Edits to a minibinder against an MmcQ/YjbR family DNA-binding protein

The target was an MmcQ/YjbR family DNA-binding protein from Bacilli.

Target sequence: MITRDELIESITEIFNSQPEYPFKKFPTYAVFRHKRNKKWFAIITDVAKEKIGLSGKEKIDIIGIKLNSDLIALLLTKEGYFPAYHMNKEHWVSISLEAVTKKELLQWVEESYLLTK

Starting binder sequence: MKEFLEKLVEEFKKDSKFKVEQSKDHPELYLVNFSQKDKEKGEKIVRETYLKNLGKDLSFSELLSLLENIGNLYMFDDDDYVMFMIYVSDDNQ

This is the structural model for those sequences.
């Protein structure tokens, strides 16, 4: 399990992408984009568990990434993967930081990074 | 400002090319997803709704800059789709 801050640090270091906080109304939403083309490849937000079909009212950290639709459909059958929160559901998927290992999270972030390159 | 944003959401709801979703966590937030080929139409809806409700004829880039700065509109311009995030609130709050 990886914390939000650890994930932000890892993405920053691995992909040479500083987090951006473009939403005045959601100041903690962290966005990562490519330097060259400015396209987003990851967004870190939070959501109440009950809003994504989980038991409980507490908020959890999630990361949204862009993937091919066939892969998204496959991942949505797995625990810890959810329809994109506040992003296009055909092209993005959301992943719970507490339900998926650091290695798995960073592998999916890399897939999104390569797809948006 | 709030009235303009409410009317903007209503305008997008009138055309099925624009898929409008209200956030479950944040009921003031609306997400509007549509095809890249409808980008100019989406931008035109923003411009015309602003002009009709606030009386100024600004370019879309001027409106986007203004509204992003106060947090009421953001645009995701992706290769395959466009998404607007519309936060319905008064900018004086």
């Amino acid at each position: 399990m990886i914390t939000r801050d650890e994930l932000i640090e890892s993405i920053t270091e691995i992909f040479n992408s500083q987090p951006e906080y473009p939403f005045k109304k959601f100041p903690t939403y962290a966005v990562f984009r490519h330097k060259r083309n400015k396209k987003w490849f990851a967004i870190i937000t939070d959501v109440a568990k009950e809003k994504i079909g989980l038991s409980g009212k507490e908020k959890i950290d999630i990361i949204g990434i862009k993937l091919n639709s066939d892969l998204i459909a496959l991942l949505l059958t797995k625990e810890g993967y959810f329809p994109a929160y506040h992003m296009n559901k055909e092209h993005w998927v959301s992943i719970s930081l507490e339900a998926v290992t650091k290695k798995e999270l960073l592998q999916w972030v890399e897939e999104s990074y390569l797809l948006t390159k | 400002m709030k009235e303009f944003l409410e009317k903007l959401v209503e305008e997008f709801k009138k055309d099925s090319k624009f898929k409008v979703e209200q956030s479950k966590d944040h009921p003031e937030l609306y997400l509007v997803n549509f095809s890249q080929k409808d980008k100019e139409k989406g931008e035109k809806i923003v411009r015309e709704t602003y002009l009709k409700n606030l009386g100024k004829d600004l370019s879309f880039s001027e409106l986007l800059s203004l509204l992003e700065n106060i947090g009421n509109l953001y645009m995701f311009d992706d290769d395959d789709y466009v998404m607007f995030m519309i936060y319905v609130s008064d900018d004086n709050q």

All structures and effects on binding described here were computed, and none was measured.

Trial 1. Y74I+D80P altered the binder's Tyr74, a strand residue resting on target Phe23, and Asp80, a loop residue against target His91. The variant was predicted to bind far worse than the starting design, which remained the running best. No reliable pose emerged. Loss of the aromatic ring or stiffening of the loop by proline could have been responsible.

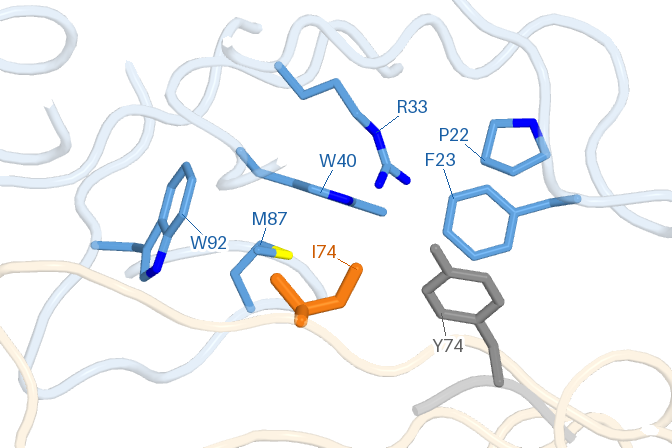
Y74I laid onto the earlier pose near target Phe23 and Trp40, with the old side chain gray, the new one orange and target residues blue. The close-ups each come from a single predicted structure, whose polar contacts are dashed; the discussion ignores those that don't recur across predictions.

Trial 2. S23D+L29F+D80N changed the binder's Ser23, a loop residue hydrogen-bonded to target His86; Leu29, a strand residue touching target Phe26 and His86; and Asp80, beside target His91. Expected binding was much weaker than the running best's. Asp23 kept the hydrogen bond but no longer packed on His86, Phe29 kept leucine's partners, and Asn80 bonded to target Lys66. Binder Asp25 also lost contacts with target Ala48 and Tyr85, suggesting that its loop had been displaced.

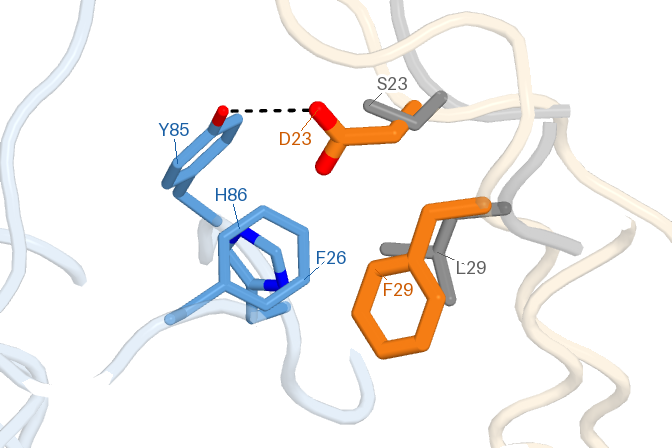
S23D and L29F with target Phe26, Tyr85 and His86.

Trial 3. Y74R+D80E replaced the binder's ring on target Phe23 and lengthened its acid beside target His91. By the model's reckoning, this was a far weaker binder than the running best. Arg74 touched target Phe23 and Trp40 and bonded to the backbone of target Pro22, while Glu80 formed a salt bridge with target Lys66. Binder Lys24 lost a backbone hydrogen bond to target Lys51. The new contacts looked favorable and did not explain the result, although arginine may have suited this aromatic patch poorly.

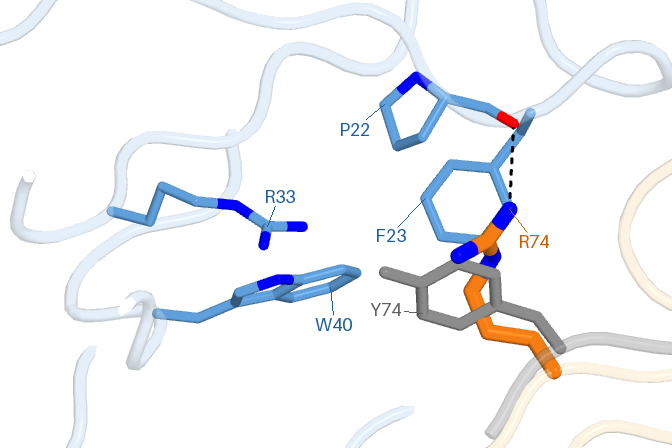
Y74R with target Pro22, Phe23, Arg33 and Trp40.

Trial 4. E21R+D80S acted on the binder's Glu21, a strand residue salt-bridged to target Lys89, and again on Asp80, by target His91. The resulting binder was predicted to hold the target far more loosely than the running best. Arg21 put a positive charge next to Lys89, and Ser80 bonded to target Lys66. Binder Tyr74 and Tyr81 gained hydrogen bonds, but the loop from Ser23 to Asp25 shed contacts. Repulsion was a plausible cause, though both edits removed an acid from a lysine-rich neighborhood.

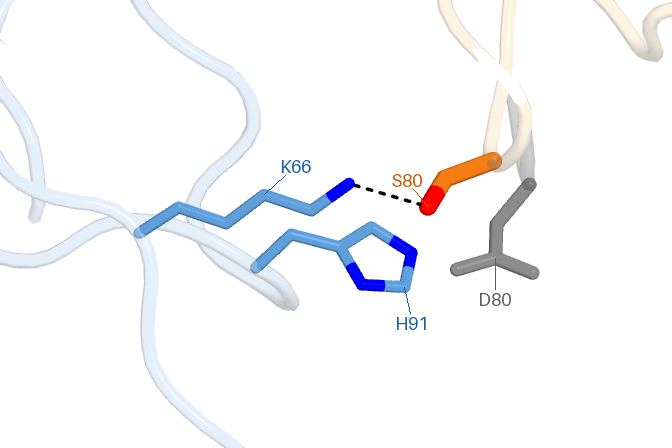
D80S with target Lys66 and His91.

Trial 5. F76L shrank a binder strand residue that lay against target Phe23, Trp40 and Met87. With this edit the complex was computed to be more stable, and the variant became the running best. Leu76 touched only Trp40, so the gain did not come from wider contact at this position. The smaller side chain may have let its neighbors settle more comfortably against the target.

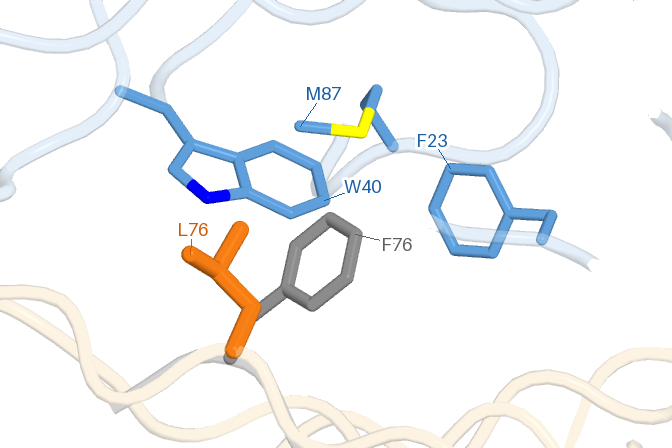
F76L with target Phe23, Trp40 and Met87.

Trial 6. D25K+D78Y replaced two acids in binder loops. Asp25 had lain against target Lys51 and hydrogen-bonded to target Tyr85, and Asp78 had paired with target Lys66. The variant was predicted to bind far worse than the running best. It adopted a different pose, with Lys25 making no lasting contact and Tyr78 lying on target Phe26 and His86. A positive charge near Lys51 and the loss of the salt bridge could each have disfavored the original arrangement.

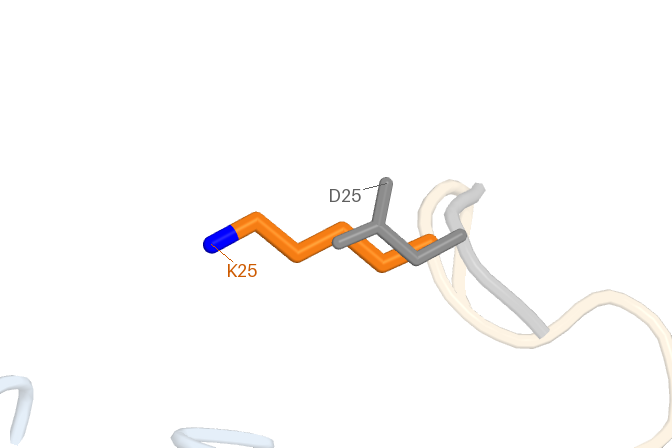
D25K, with the old binder laid onto the new pose and no target residue near enough to draw.

Trial 7. D25R changed only the binder's Asp25, the neighbor of target Lys51 and Tyr85. Binding was expected to be much weaker than the running best's, and the model could not place the variant with confidence. This single edit was enough to do the damage. Together with trial 6, it suggested that a long, positive side chain was unwelcome beside Lys51, through repulsion, crowding or both.

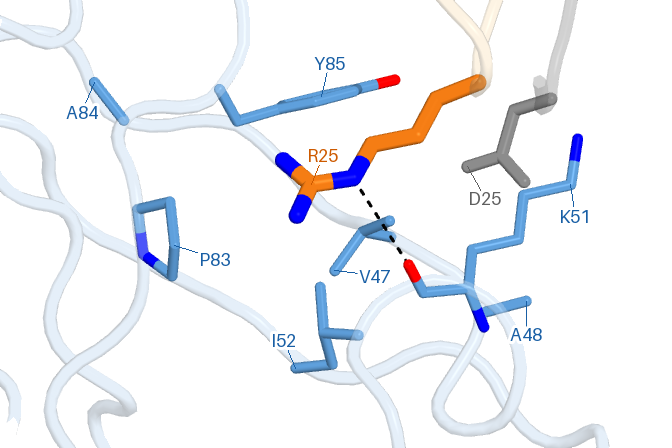
D25R with surrounding target residues, including Ala48, Lys51 and Tyr85.

Trial 8. K24M+L31Q changed the binder's Lys24, in the loop against target Lys51, and Leu31, on a strand against target His86. The model rated the variant a far weaker binder than the running best. Met24 only grazed Lys51. Gln31 stayed on His86 and bonded to its backbone, while binder Ser23 stopped packing there. The new bond may not have repaid the cost of burying a polar amide, but the two edits were not separated.

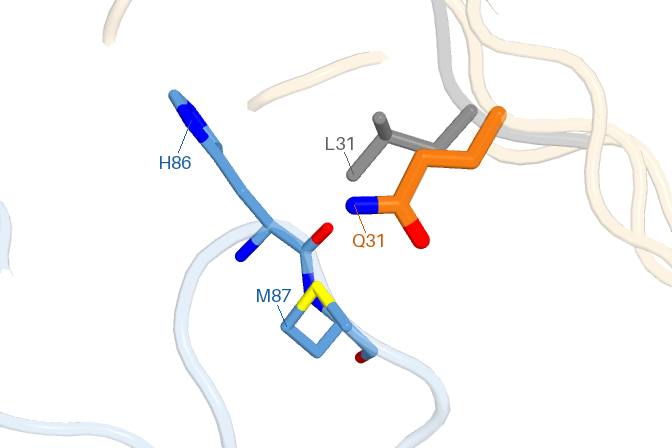
L31Q with target His86 and Met87.

Trial 9. L76D+D77S altered adjacent binder strand residues: Leu76, on target Trp40, and Asp77, whose backbone bonded to target Lys39. The resulting binder was predicted to be looser than the running best. Asp76 touched target Trp40 and Met87, bonded to target Trp92 and paired with target Lys66, while Ser77 made only marginal contact. Binder Asp78 gained a salt bridge to Lys39, but Asp80 lost one it had been making with Lys66, and Tyr81 no longer packed on Trp92. The new acid seemed to compete with existing partners.

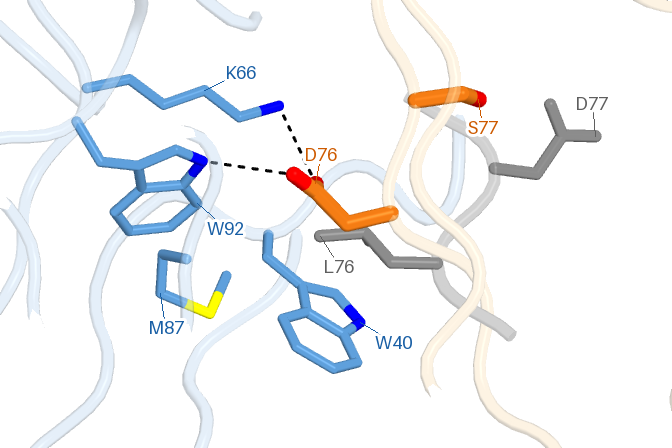
L76D and D77S with target Trp40, Lys66, Met87 and Trp92.

Trial 10. N69K+L76N+M85Y changed the binder's Asn69, a helix residue with a backbone hydrogen bond to target Lys24; Leu76, on target Trp40; and Met85, a strand residue on target Phe23. The complex was computed to be about as stable as before, and the edits were not kept. Lys69 scarcely reached Lys24, and Asn76 stayed on Trp40. Binder Tyr85 spread across target Phe23, Trp40 and His86 and bonded to the His86 backbone. Gains and losses may have cancelled.

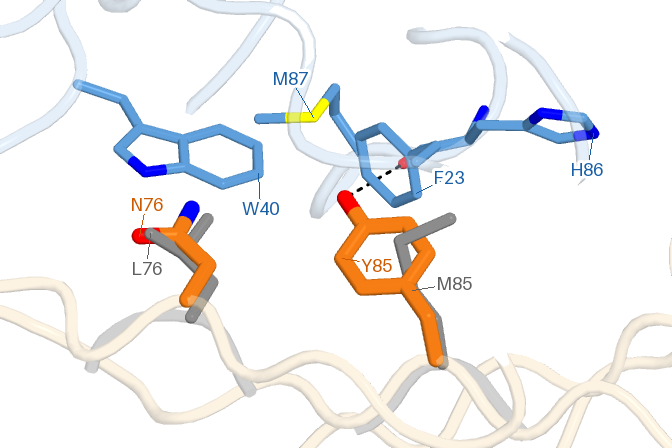
M85Y and L76N with target Phe23, Trp40, His86 and Met87.

Trial 11. D79N+Y87E+N92M altered the binder's Asp79, a loop residue salt-bridged to target Lys39; Tyr87, a strand residue on target Lys25 and Phe26; and Asn92, a loop residue that brushed the same lysine. The variant was predicted to bind far worse than the running best, and had no dependable pose. One possible cause was the loss of the ring at 87, since glutamate offers little surface to a phenylalanine or to the hydrocarbon stem of a lysine.

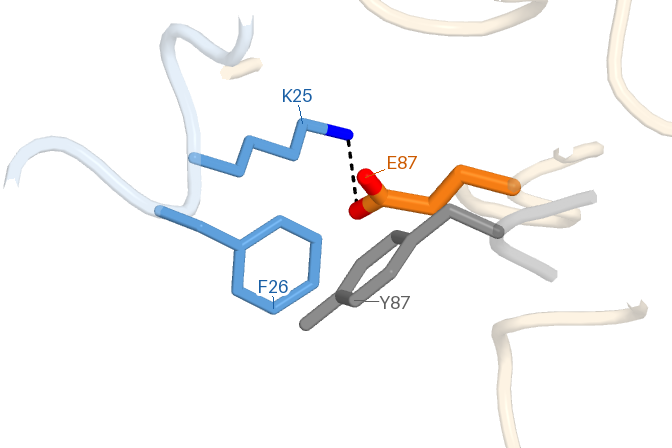
Y87E with target Lys25 and Phe26.

Trial 12. L31S+N33Y+G71Y changed the binder's Leu31, on target His86; Asn33, on the same strand and hydrogen-bonded to target Asn88; and Gly71, in a loop skimming target Lys24 and Lys25. Expected binding fell far below the running best's. The binder moved to another pose, in which none of the three new residues held a contact. Removing the leucine's packing and the amide's bond while adding two bulky rings probably spoiled the original fit.

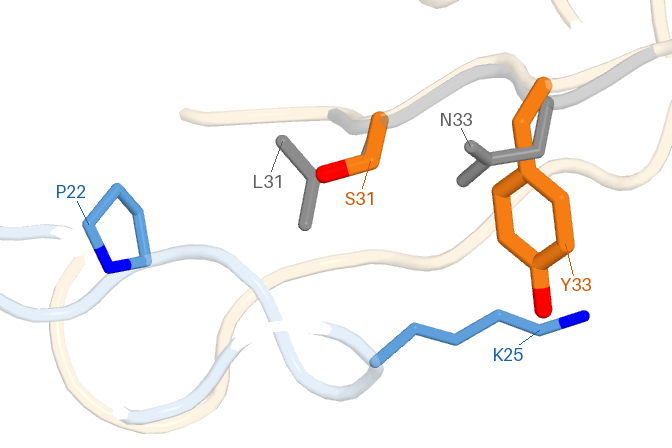
N33Y and L31S, with the old binder laid onto the new pose, near target Pro22 and Lys25.

Trial 13. L76D+D91E changed the binder's Leu76, on target Trp40, and Asp91, a loop residue at the fringe of target Lys25. By the model's reckoning, the variant was a weaker binder than the running best. Glu91 formed a salt bridge with Lys25, and Asp76 again engaged target Lys66 and Trp92. Binder Asp80 again lost Lys66, while Glu21 lost target Lys89 and Leu29 left target Phe26. The repeated pattern pointed to Asp76, whose charge may have been costly to bury among aromatic residues.

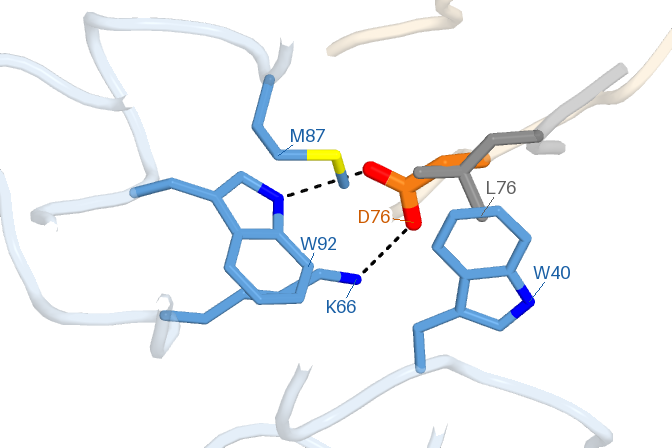
L76D with target Trp40, Lys66, Met87 and Trp92.

Trial 14. E68M+G71A+Y87K altered the binder's Glu68, a helix residue just reaching target Lys24; Gly71, close to target Lys24 and Lys25; and Tyr87, on target Lys25 and Phe26. The resulting binder was predicted to be far looser than the running best, with no trustworthy pose. As in trial 11, a charge had replaced the ring at 87. That opposite charges fared alike suggested a need for nonpolar packing, though other edits accompanied both.

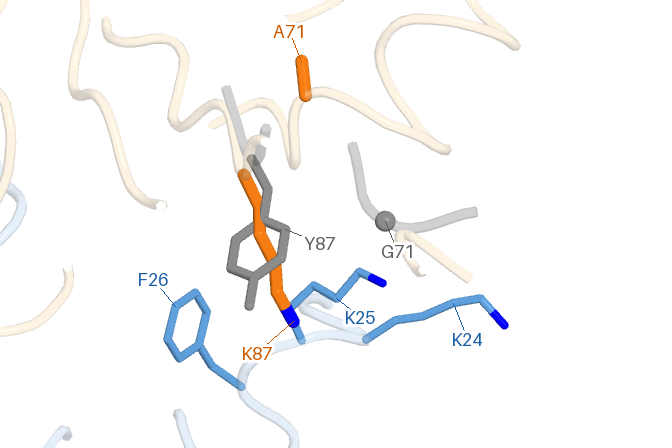
Y87K and G71A laid onto the earlier pose, with target Lys24, Lys25 and Phe26.

Trial 15. L76Q+M85W+S89D changed the binder's Leu76, on target Trp40; Met85, on target Phe23; and Ser89, a loop residue with no regular target partner. The complex was computed to be more stable, and this variant became the running best. Gln76 stayed on Trp40. Trp85 packed on target Phe23, Trp40 and Met87 and bonded to the backbone of target His86, while Asp89 paired with target Lys25. The broad indole and the added salt bridge were both plausible contributors, but neither was tested alone.

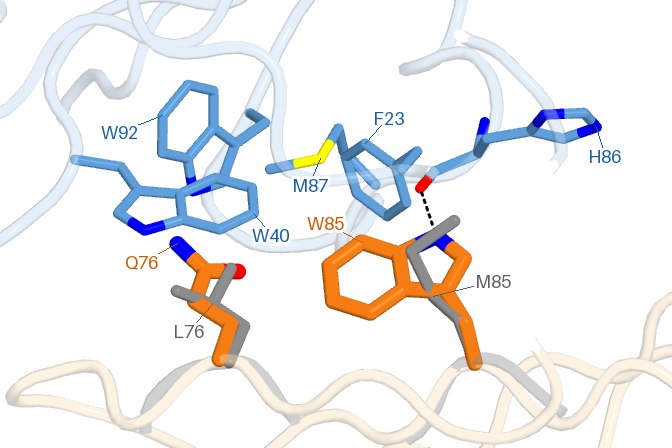
M85W and L76Q with target Phe23, Trp40, His86, Met87 and Trp92.

Trial 16. D25G+Y87F removed the binder side chain that met target Lys51 and Tyr85, and took the hydroxyl off the binder ring on target Lys25 and Phe26. Binding was expected to be stronger than the running best's, and both edits were carried forward. Phe87 kept the same partners, while Gly25 made only faint contact. The contacts did not account for the gain, which might have come from a freer loop or a less polar ring. Asp25 was dispensable here, so the earlier trouble at that position probably lay in what had been added.

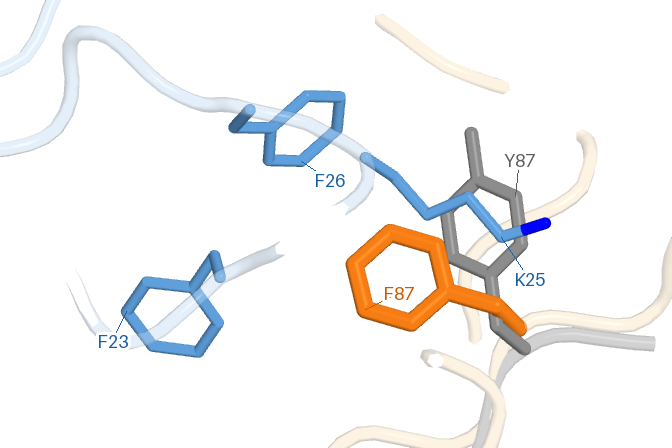
Y87F with target Phe23, Lys25 and Phe26.

Trial 17. E68I+Y81A changed the binder's Glu68, at the edge of target Lys24, and Tyr81, a loop residue that packed on target Asn88, His91 and Trp92 and hydrogen-bonded to the last. The model judged the variant a far weaker binder than the running best. Ile68 remained peripheral, and Ala81 retained only a glancing contact with Asn88. Extra packing by binder Gln76 and Met83 did not compensate. Loss of the tyrosine was the likelier cause.

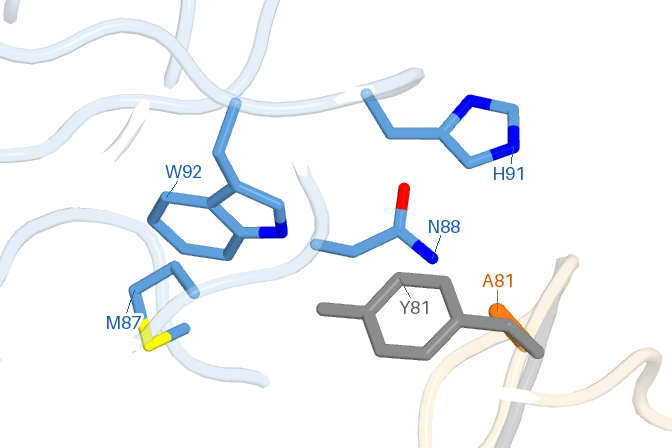
Y81A with target Met87, Asn88, His91 and Trp92.

Trial 18. K24D+D79I altered the binder's Lys24, against target Lys51, and Asp79, paired with target Lys39. The resulting binder was predicted to be about as tight as the running best, and was not adopted. Asp24 still packed on Lys51, whereas Ile79 lost the salt bridge. Binder Asp78 gained packing on target Lys66, and Ser23 lost packing on target His86. Either the bridge mattered little or the acid near Lys51 offset its loss.

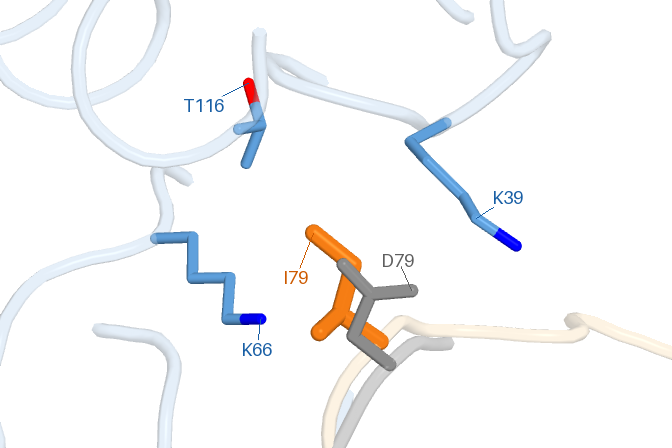
D79I with target Lys39, Lys66 and Thr116.

The best design overall came from trial 16 and carried D25G+F76Q+M85W+Y87F+S89D relative to the start. It was predicted to bind far better than the starting design, and its interface was modelled with confidence.

Final binder sequence: MKEFLEKLVEEFKKDSKFKVEQSKGHPELYLVNFSQKDKEKGEKIVRETYLKNLGKDLSFSELLSLLENIGNLYMQDDDDYVMFWIFVDDDNQ

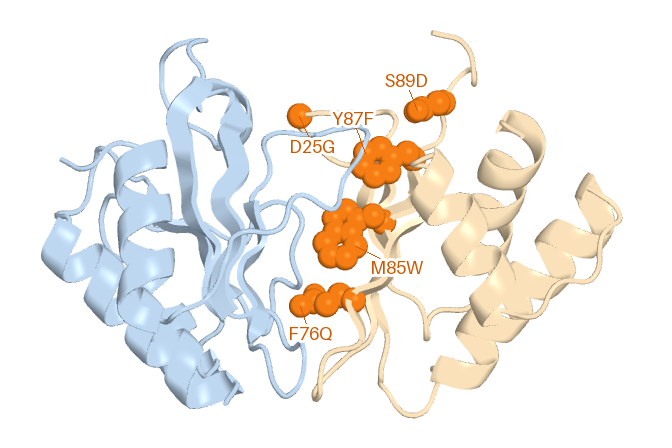
The final complex, with the target pale blue, the binder pale orange and side chains that differ from the start as orange spheres.

The predictions favored a binder that covered the target's exposed rings with aromatic and nonpolar side chains. Binder Tyr74 and Trp85 lay on target Phe23, Phe87 on target Lys25 and Phe26, and Tyr81 on target Asn88, His91 and Trp92. Binder Leu29 and Leu31 covered target His86, with Ser23 and Asn33 supplying hydrogen bonds to target His86 and Asn88. Binder position 76, against target Trp40, did best with a medium-sized, uncharged side chain such as leucine or glutamine.

Around this core, the predictions favored acids facing the target's lysines: binder Glu21 with Lys89, Asp78 and Asp80 with Lys66, Asp89 with Lys25 and, less critically, Asp79 with Lys39. Binder position 25 accepted glycine or aspartate. The predictions disfavored positive side chains at binder positions 21 and 25, aspartate at 76, and removal of the rings at 74, 81 or 87, although most of these changes were seen only alongside other edits.